Reshaping a nanobody against an NlpC/P60 domain-containing protein

The starting design is a 120-residue nanobody that rests all three CDR loops on its target, an NlpC/P60 domain-containing protein from Pseudomonadota.

Target sequence: MSHWAAAYIGLPWATDGEGPDSFHCWALVRHVQRERFGRDLPAVPNPDALLAIARGFRDHQERQRWDLVDHPVEGDGVLMRQARYPVHAGVWIAVDGGRVLHVVRDKGVVAQSLSSLAVHGWRIEGFYRFIGDRP

Starting nanobody: QVKLQQSGGGLVQPGGSLRLSCAASESISGISVMGWYRQAPGNQRELVATIDSDGDTAYADSVKGRFTISRDNAKNTVYLQMNNLEPGDTAVYYCNLIRFPQGRGQKDYWGQGTQVTVSS

Residues are numbered sequentially along each chain, not by an antibody scheme. The binder's CDR2, with Val33 of CDR1 and framework Leu47, covers the target helix bearing Leu114, Ser115 and Val119. Binder Ile31 lies against target Pro72, Leu114 and Phe127, while CDR3 meets the target's strand residues Arg123, Ile124 and Phe127. All structures and binding changes here are computed, not measured in the lab.

Problem 1. Indicate whether the CDR3 swap F100P raises, lowers or preserves predicted binding.

Solution. It lowers it sharply. Binder Phe100 lies against target Ile124 and Phe127, and with proline the nanobody cannot be placed reliably. Losing the aromatic ring, constraining the backbone, or both could be responsible.

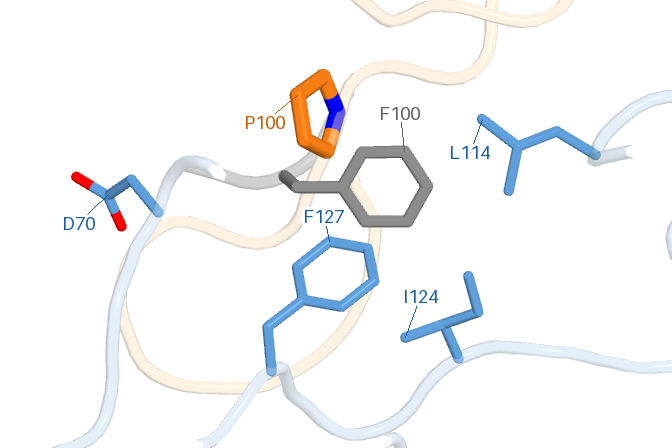
F100P, with the old side chain gray, the new one orange, and target residues, including Ile124 and Phe127, blue. These views use one predicted model apiece and draw its polar contacts as dashes; the discussion ignores those that don't recur across predictions.

Problem 2. Is D108Q, in CDR3, harmful or helpful?

Solution. Very harmful, the prediction suggests. Binder Asp108 forms a salt bridge with target Arg123, and the variant yields no dependable complex. Neutral glutamine probably cannot make up for the lost charge pairing.

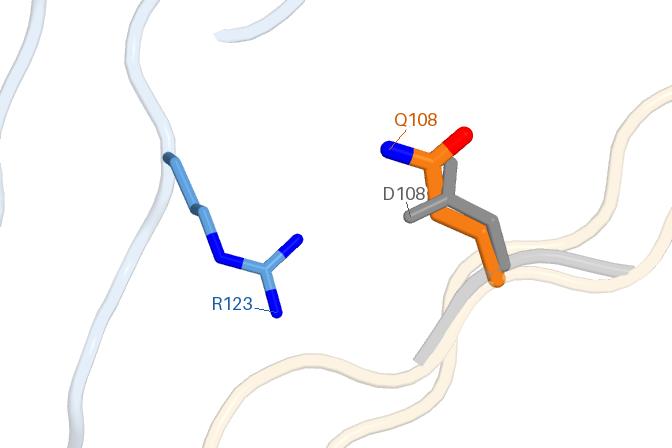
D108Q beside target Arg123.

Problem 3. Summarise the binding consequence of A58V, in CDR2.

Solution. Predicted binding is essentially unaltered, so the starting design stays. Valine touches target Ser115 and Val119, as alanine does. Nearby, binder Asp56 gains a hydrogen bond to target Ser113 while binder Thr50 loses its hold on Ser115, perhaps an even trade.

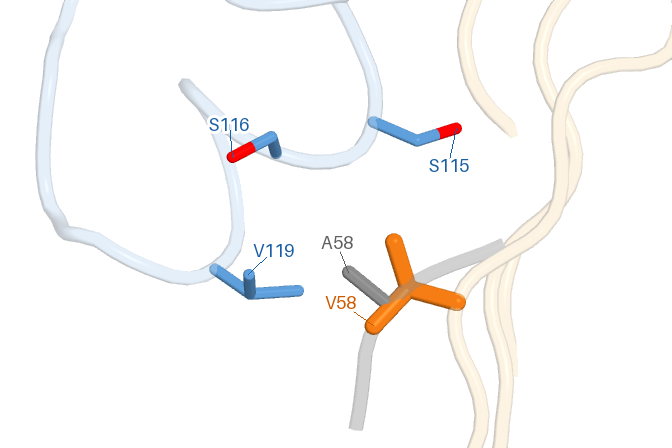
A58V with target Ser115, Ser116 and Val119.

Problem 4. Is binding gained or reduced with Q106E, in CDR3?

Solution. Greatly reduced, as modelled. Binder Gln106 rests on target Arg123 and hydrogen-bonds to the backbone of target Ile124. Glutamate gives no trustworthy pose despite the nearby positive charge, possibly because its side chain cannot donate a hydrogen bond.

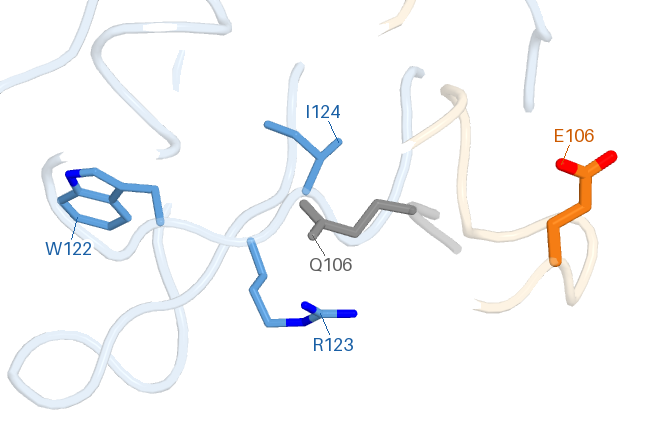
Q106E laid onto the earlier design's pose, with target Trp122, Arg123 and Ile124.

Problem 5. Does D56H, in CDR2, raise, lower or preserve predicted binding?

Solution. It raises it, and His56 joins the best design so far. Binder Asp56's salt bridge to target Arg99 gives way to histidine's contact with target Asp96 and a hydrogen bond to its backbone. Binder Asp52 also gains a hydrogen bond to the backbone of target Ser115. Either the new contacts or the removal of a negative charge near Asp96 may help.

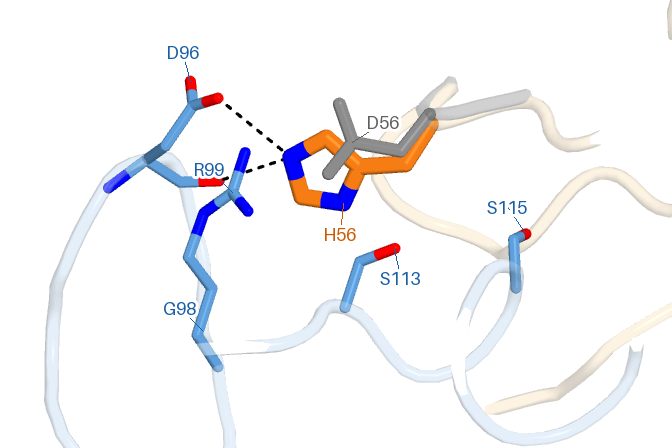
D56H among target Asp96, Arg99, Ser113 and Ser115.

Problem 6. Are H56D and A58N in CDR2, together with Q102F and G105L in CDR3, harmful or helpful?

Solution. Very harmful to predicted binding. Beforehand, binder His56 meets target Asp96, Ala58 sits on the target helix, Gln102 hydrogen-bonds to the backbone of target Leu68, and Gly105 grazes the target strand. Afterwards no reliable arrangement emerges, so no single swap can be blamed.

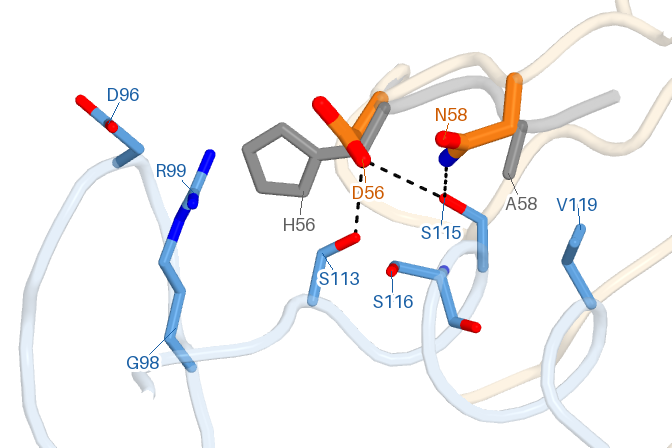
H56D and A58N near target Asp96, Arg99, Ser115 and Val119.

Problem 7. Summarise what G105A, in CDR3, does to binding.

Solution. Computed binding is about the same, and glycine stays. Where binder Gly105 only brushes the strand, alanine rests on target Glu125 and makes a backbone-to-backbone hydrogen bond with it. Binder Ile31 meanwhile loses touch with target His71. A new hydrogen bond need not bring a net gain.

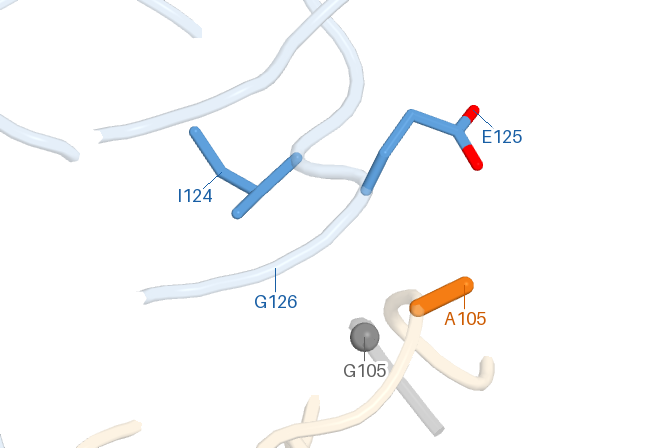
G105A alongside target Ile124, Glu125 and Gly126.

Problem 8. Is binding gained or reduced with Q106F, in CDR3?

Solution. Predicted binding is much reduced. Binder Gln106's grip on target Arg123 and Ile124 is replaced by no convincing fit. Phenylalanine, like glutamate, lacks a side-chain hydrogen-bond donor, which suggests that glutamine's amide matters.

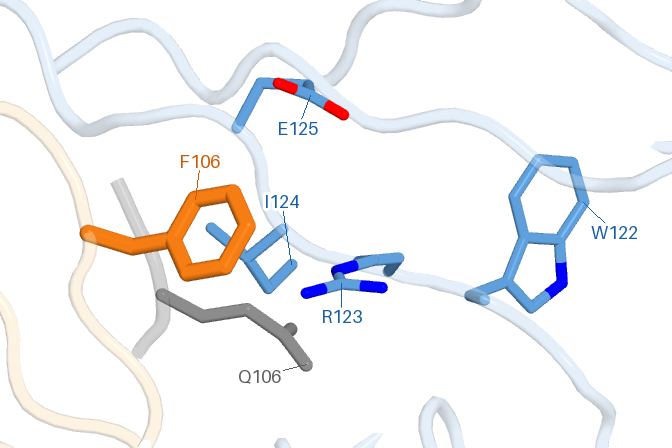
Q106F with target Trp122 through Glu125.

Problem 9. Indicate whether D54Y, in CDR2, raises, lowers or preserves modelled binding.

Solution. It raises it, and Tyr54 is carried forward with His56. Binder Asp54 touches only target Gly97, whereas tyrosine also reaches target Trp92, plausibly a good partner for an aromatic ring. Binder Asp52 gains contact with target Leu114, including a hydrogen bond to its backbone, though binder Ile31 and Thr50 lose some packing.

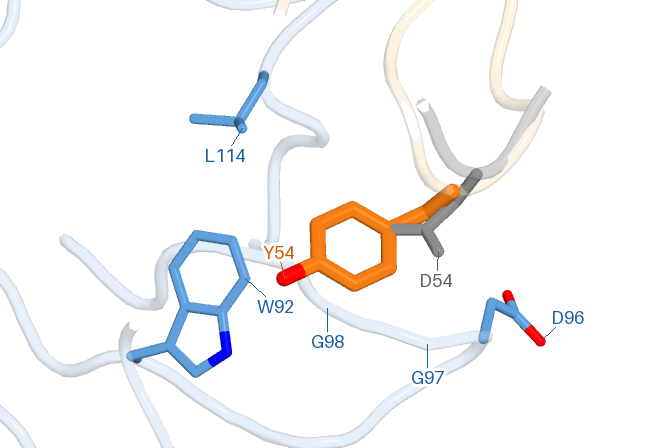
D54Y near target Trp92, Gly97 and Leu114.

Problem 10. Is A58G, in CDR2, harmful or helpful?

Solution. Neither, by the prediction, so alanine stays. Glycine all but lets go of target Ser115 and Val119, while binder Tyr54 picks up target Leu114. With valine also tolerated, the side chain at 58 seems to contribute little.

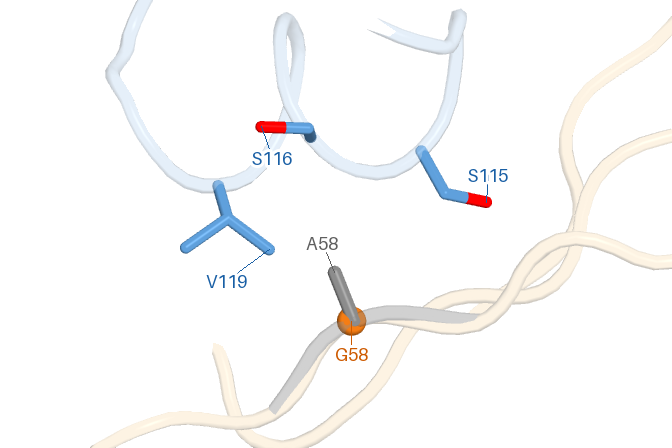
A58G opposite target Ser115, Ser116 and Val119.

Problem 11. Summarise the binding consequence of H56S, in CDR2.

Solution. Expected binding is roughly unaltered, and histidine stays. Serine keeps the backbone hydrogen bond to target Ser115 but loses target Asp96 and Ser113, while binder Thr50 and Tyr54 gain packing on the helix. The gain in step 5 may therefore owe more to removing aspartate than to histidine's own contacts.

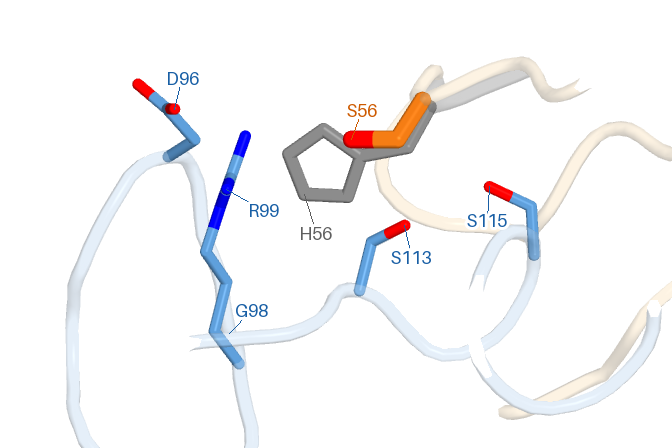
H56S with target Asp96, Ser113 and Ser115.

Problem 12. Is binding gained or reduced with I31M in CDR1, H56Y and A58I in CDR2, and G103M in CDR3?

Solution. Strongly reduced in the prediction, so none is kept. Binder Met31 adds target Trp92, and binder Ile58 adds target Ser116. However, binder Tyr56 loses target Asp96, Met103 finds no steady partner where glycine skimmed target Leu68, and binder Thr50 releases target Ser115. These mixed changes do not explain so large a drop.

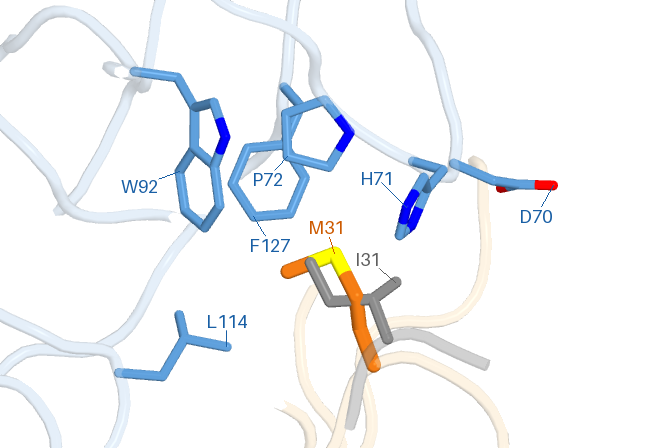
I31M among target Pro72, Trp92, Leu114 and Phe127.

Problem 13. Does V33K, in CDR1, raise, lower or preserve predicted binding?

Solution. It lowers it steeply. Binder Val33 sits against target Leu114, and lysine leaves the nanobody's placement uncertain. A long, charged side chain probably suits this hydrophobic spot poorly.

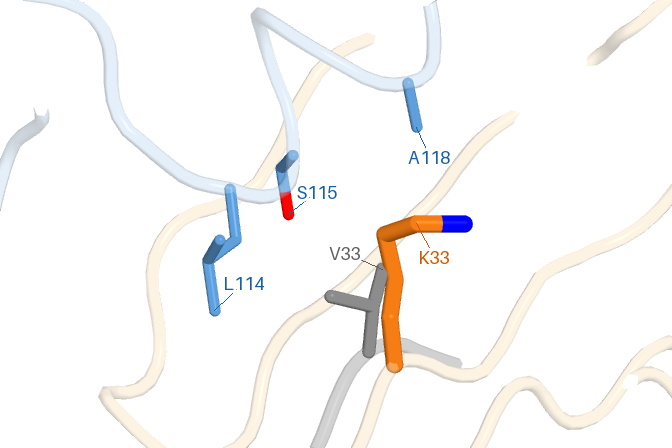
V33K beside target Leu114, Ser115 and Ala118.

Problem 14. Are T50P and H56L in CDR2, together with F100Y and Q102R in CDR3, harmful or helpful?

Solution. Helpful to predicted binding, and all four enter the best design so far. Binder Pro50 gives up threonine's hydrogen bond to target Ser115 but reaches target Val119. Binder Leu56 keeps histidine's packing without its hydrogen bond to target Asp96. Binder Tyr100 adds target Leu114, and Arg102 lies along target Leu68, Val69 and Asp70, a stretch that glutamine scarcely reaches. Elsewhere in the binder, Leu47 and Tyr54 gain packing while Asp52 loses some hydrogen bonds. Broader packing may outweigh the lost bonds, but no swap can be credited alone.

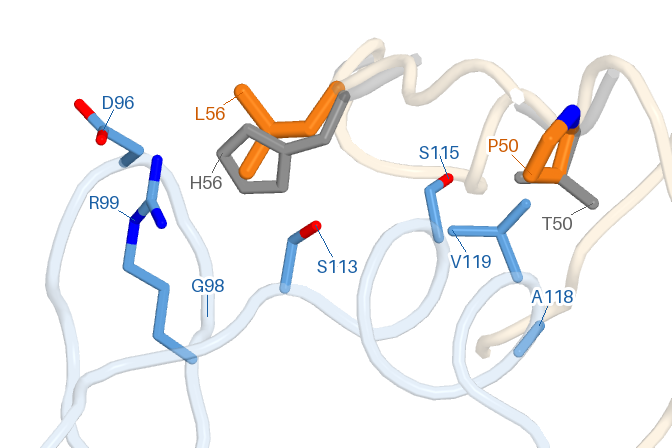
H56L and T50P with target Asp96, Ser113, Ser115 and Val119.

Problem 15. Summarise what D52I, in CDR2, does to binding.

Solution. Computed binding is far weaker. Binder Asp52 touches target Leu114 and hydrogen-bonds through its own backbone to target Ser115. Isoleucine gives no credible complex, perhaps because its branched, nonpolar bulk disturbs this close approach to the helix.

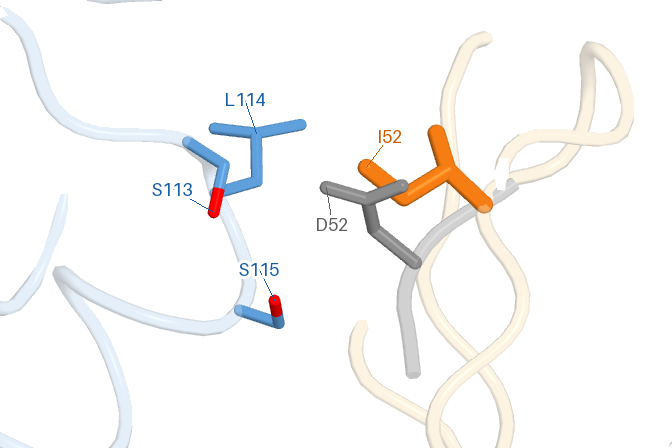
D52I next to target Ser113, Leu114 and Ser115.

Problem 16. Is binding gained or reduced with P50V and Y54D in CDR2, plus R102K and G103N in CDR3?

Solution. Heavily reduced, as predicted. The binder's Val50 loses target Val119, Asp54 loses target Trp92 and Gly98, and Lys102 loses target Val69. Binder Asn103, like glycine, merely grazes target Leu68, and binder Asp52 and Leu56 shed packing too. Undoing step 9 probably contributes, though its share is unknown.

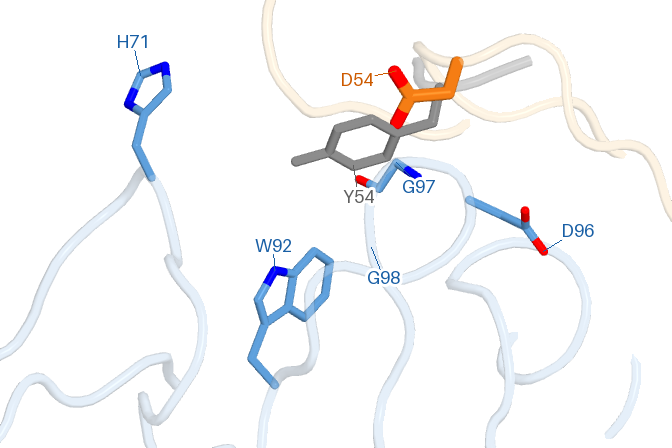
Y54D near target Trp92, Gly97 and Gly98.

Problem 17. Indicate whether D52Y and A58T in CDR2, with G103S and D108I in CDR3, raise, lower or preserve predicted binding.

Solution. They lower it greatly and are dropped. Beforehand, binder Asp52 and Ala58 rest on the target helix, Gly103 brushes target Leu68, and Asp108 pairs with target Arg123. The variant has no well-defined placement. Steps 2 and 15 make the lost aspartates likely causes, without proving it.

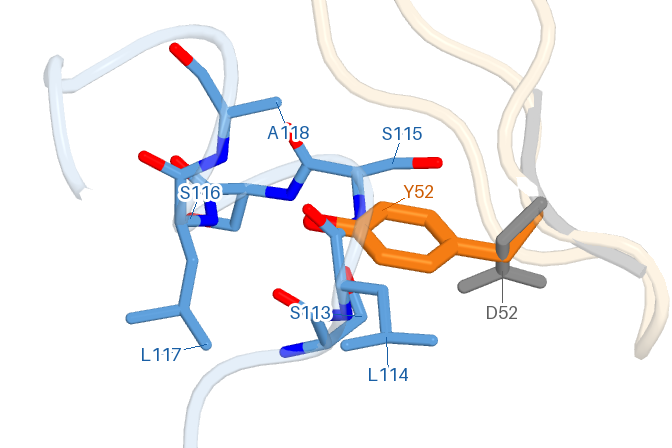
D52Y laid onto the earlier design's pose, with target Ser113 through Ala118.

The best design overall comes from step 14. It differs from the start by T50P, D54Y, D56L, F100Y and Q102R, and is predicted to bind far better, with a confidently modelled interface.

Final nanobody: QVKLQQSGGGLVQPGGSLRLSCAASESISGISVMGWYRQAPGNQRELVAPIDSYGLTAYADSVKGRFTISRDNAKNTVYLQMNNLEPGDTAVYYCNLIRYPRGRGQKDYWGQGTQVTVSS

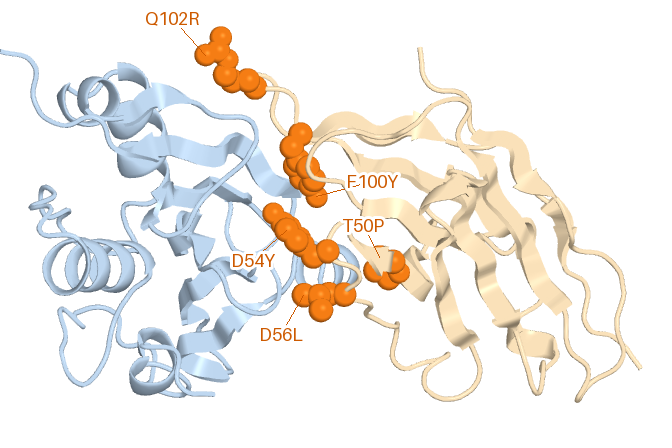
The final complex, with the target pale blue, the binder pale orange, and side chains that differ from the start as orange spheres.

Along the target's strand, the predictions favor binder Asp108 for its salt bridge to target Arg123, Gln106 for hydrogen bonds to target Ile124, and an aromatic ring at 100 against target Ile124 and Phe127. Around target Leu114, they favor keeping the binder's small hydrophobic Val33 and compact, polar Asp52. They also reward tyrosine at binder position 54, reaching target Trp92, and the binder's Pro50, Leu56, Tyr100 and Arg102 as a set.

Binder position 56 does better with histidine than aspartate, and serine serves about as well as histidine. Position 58 accepts glycine, alanine or valine, and 105 accepts glycine or alanine. The predictions argue against proline at 100, lysine at 33, isoleucine at 52, glutamate or phenylalanine at 106, and removing the negative charge at 108.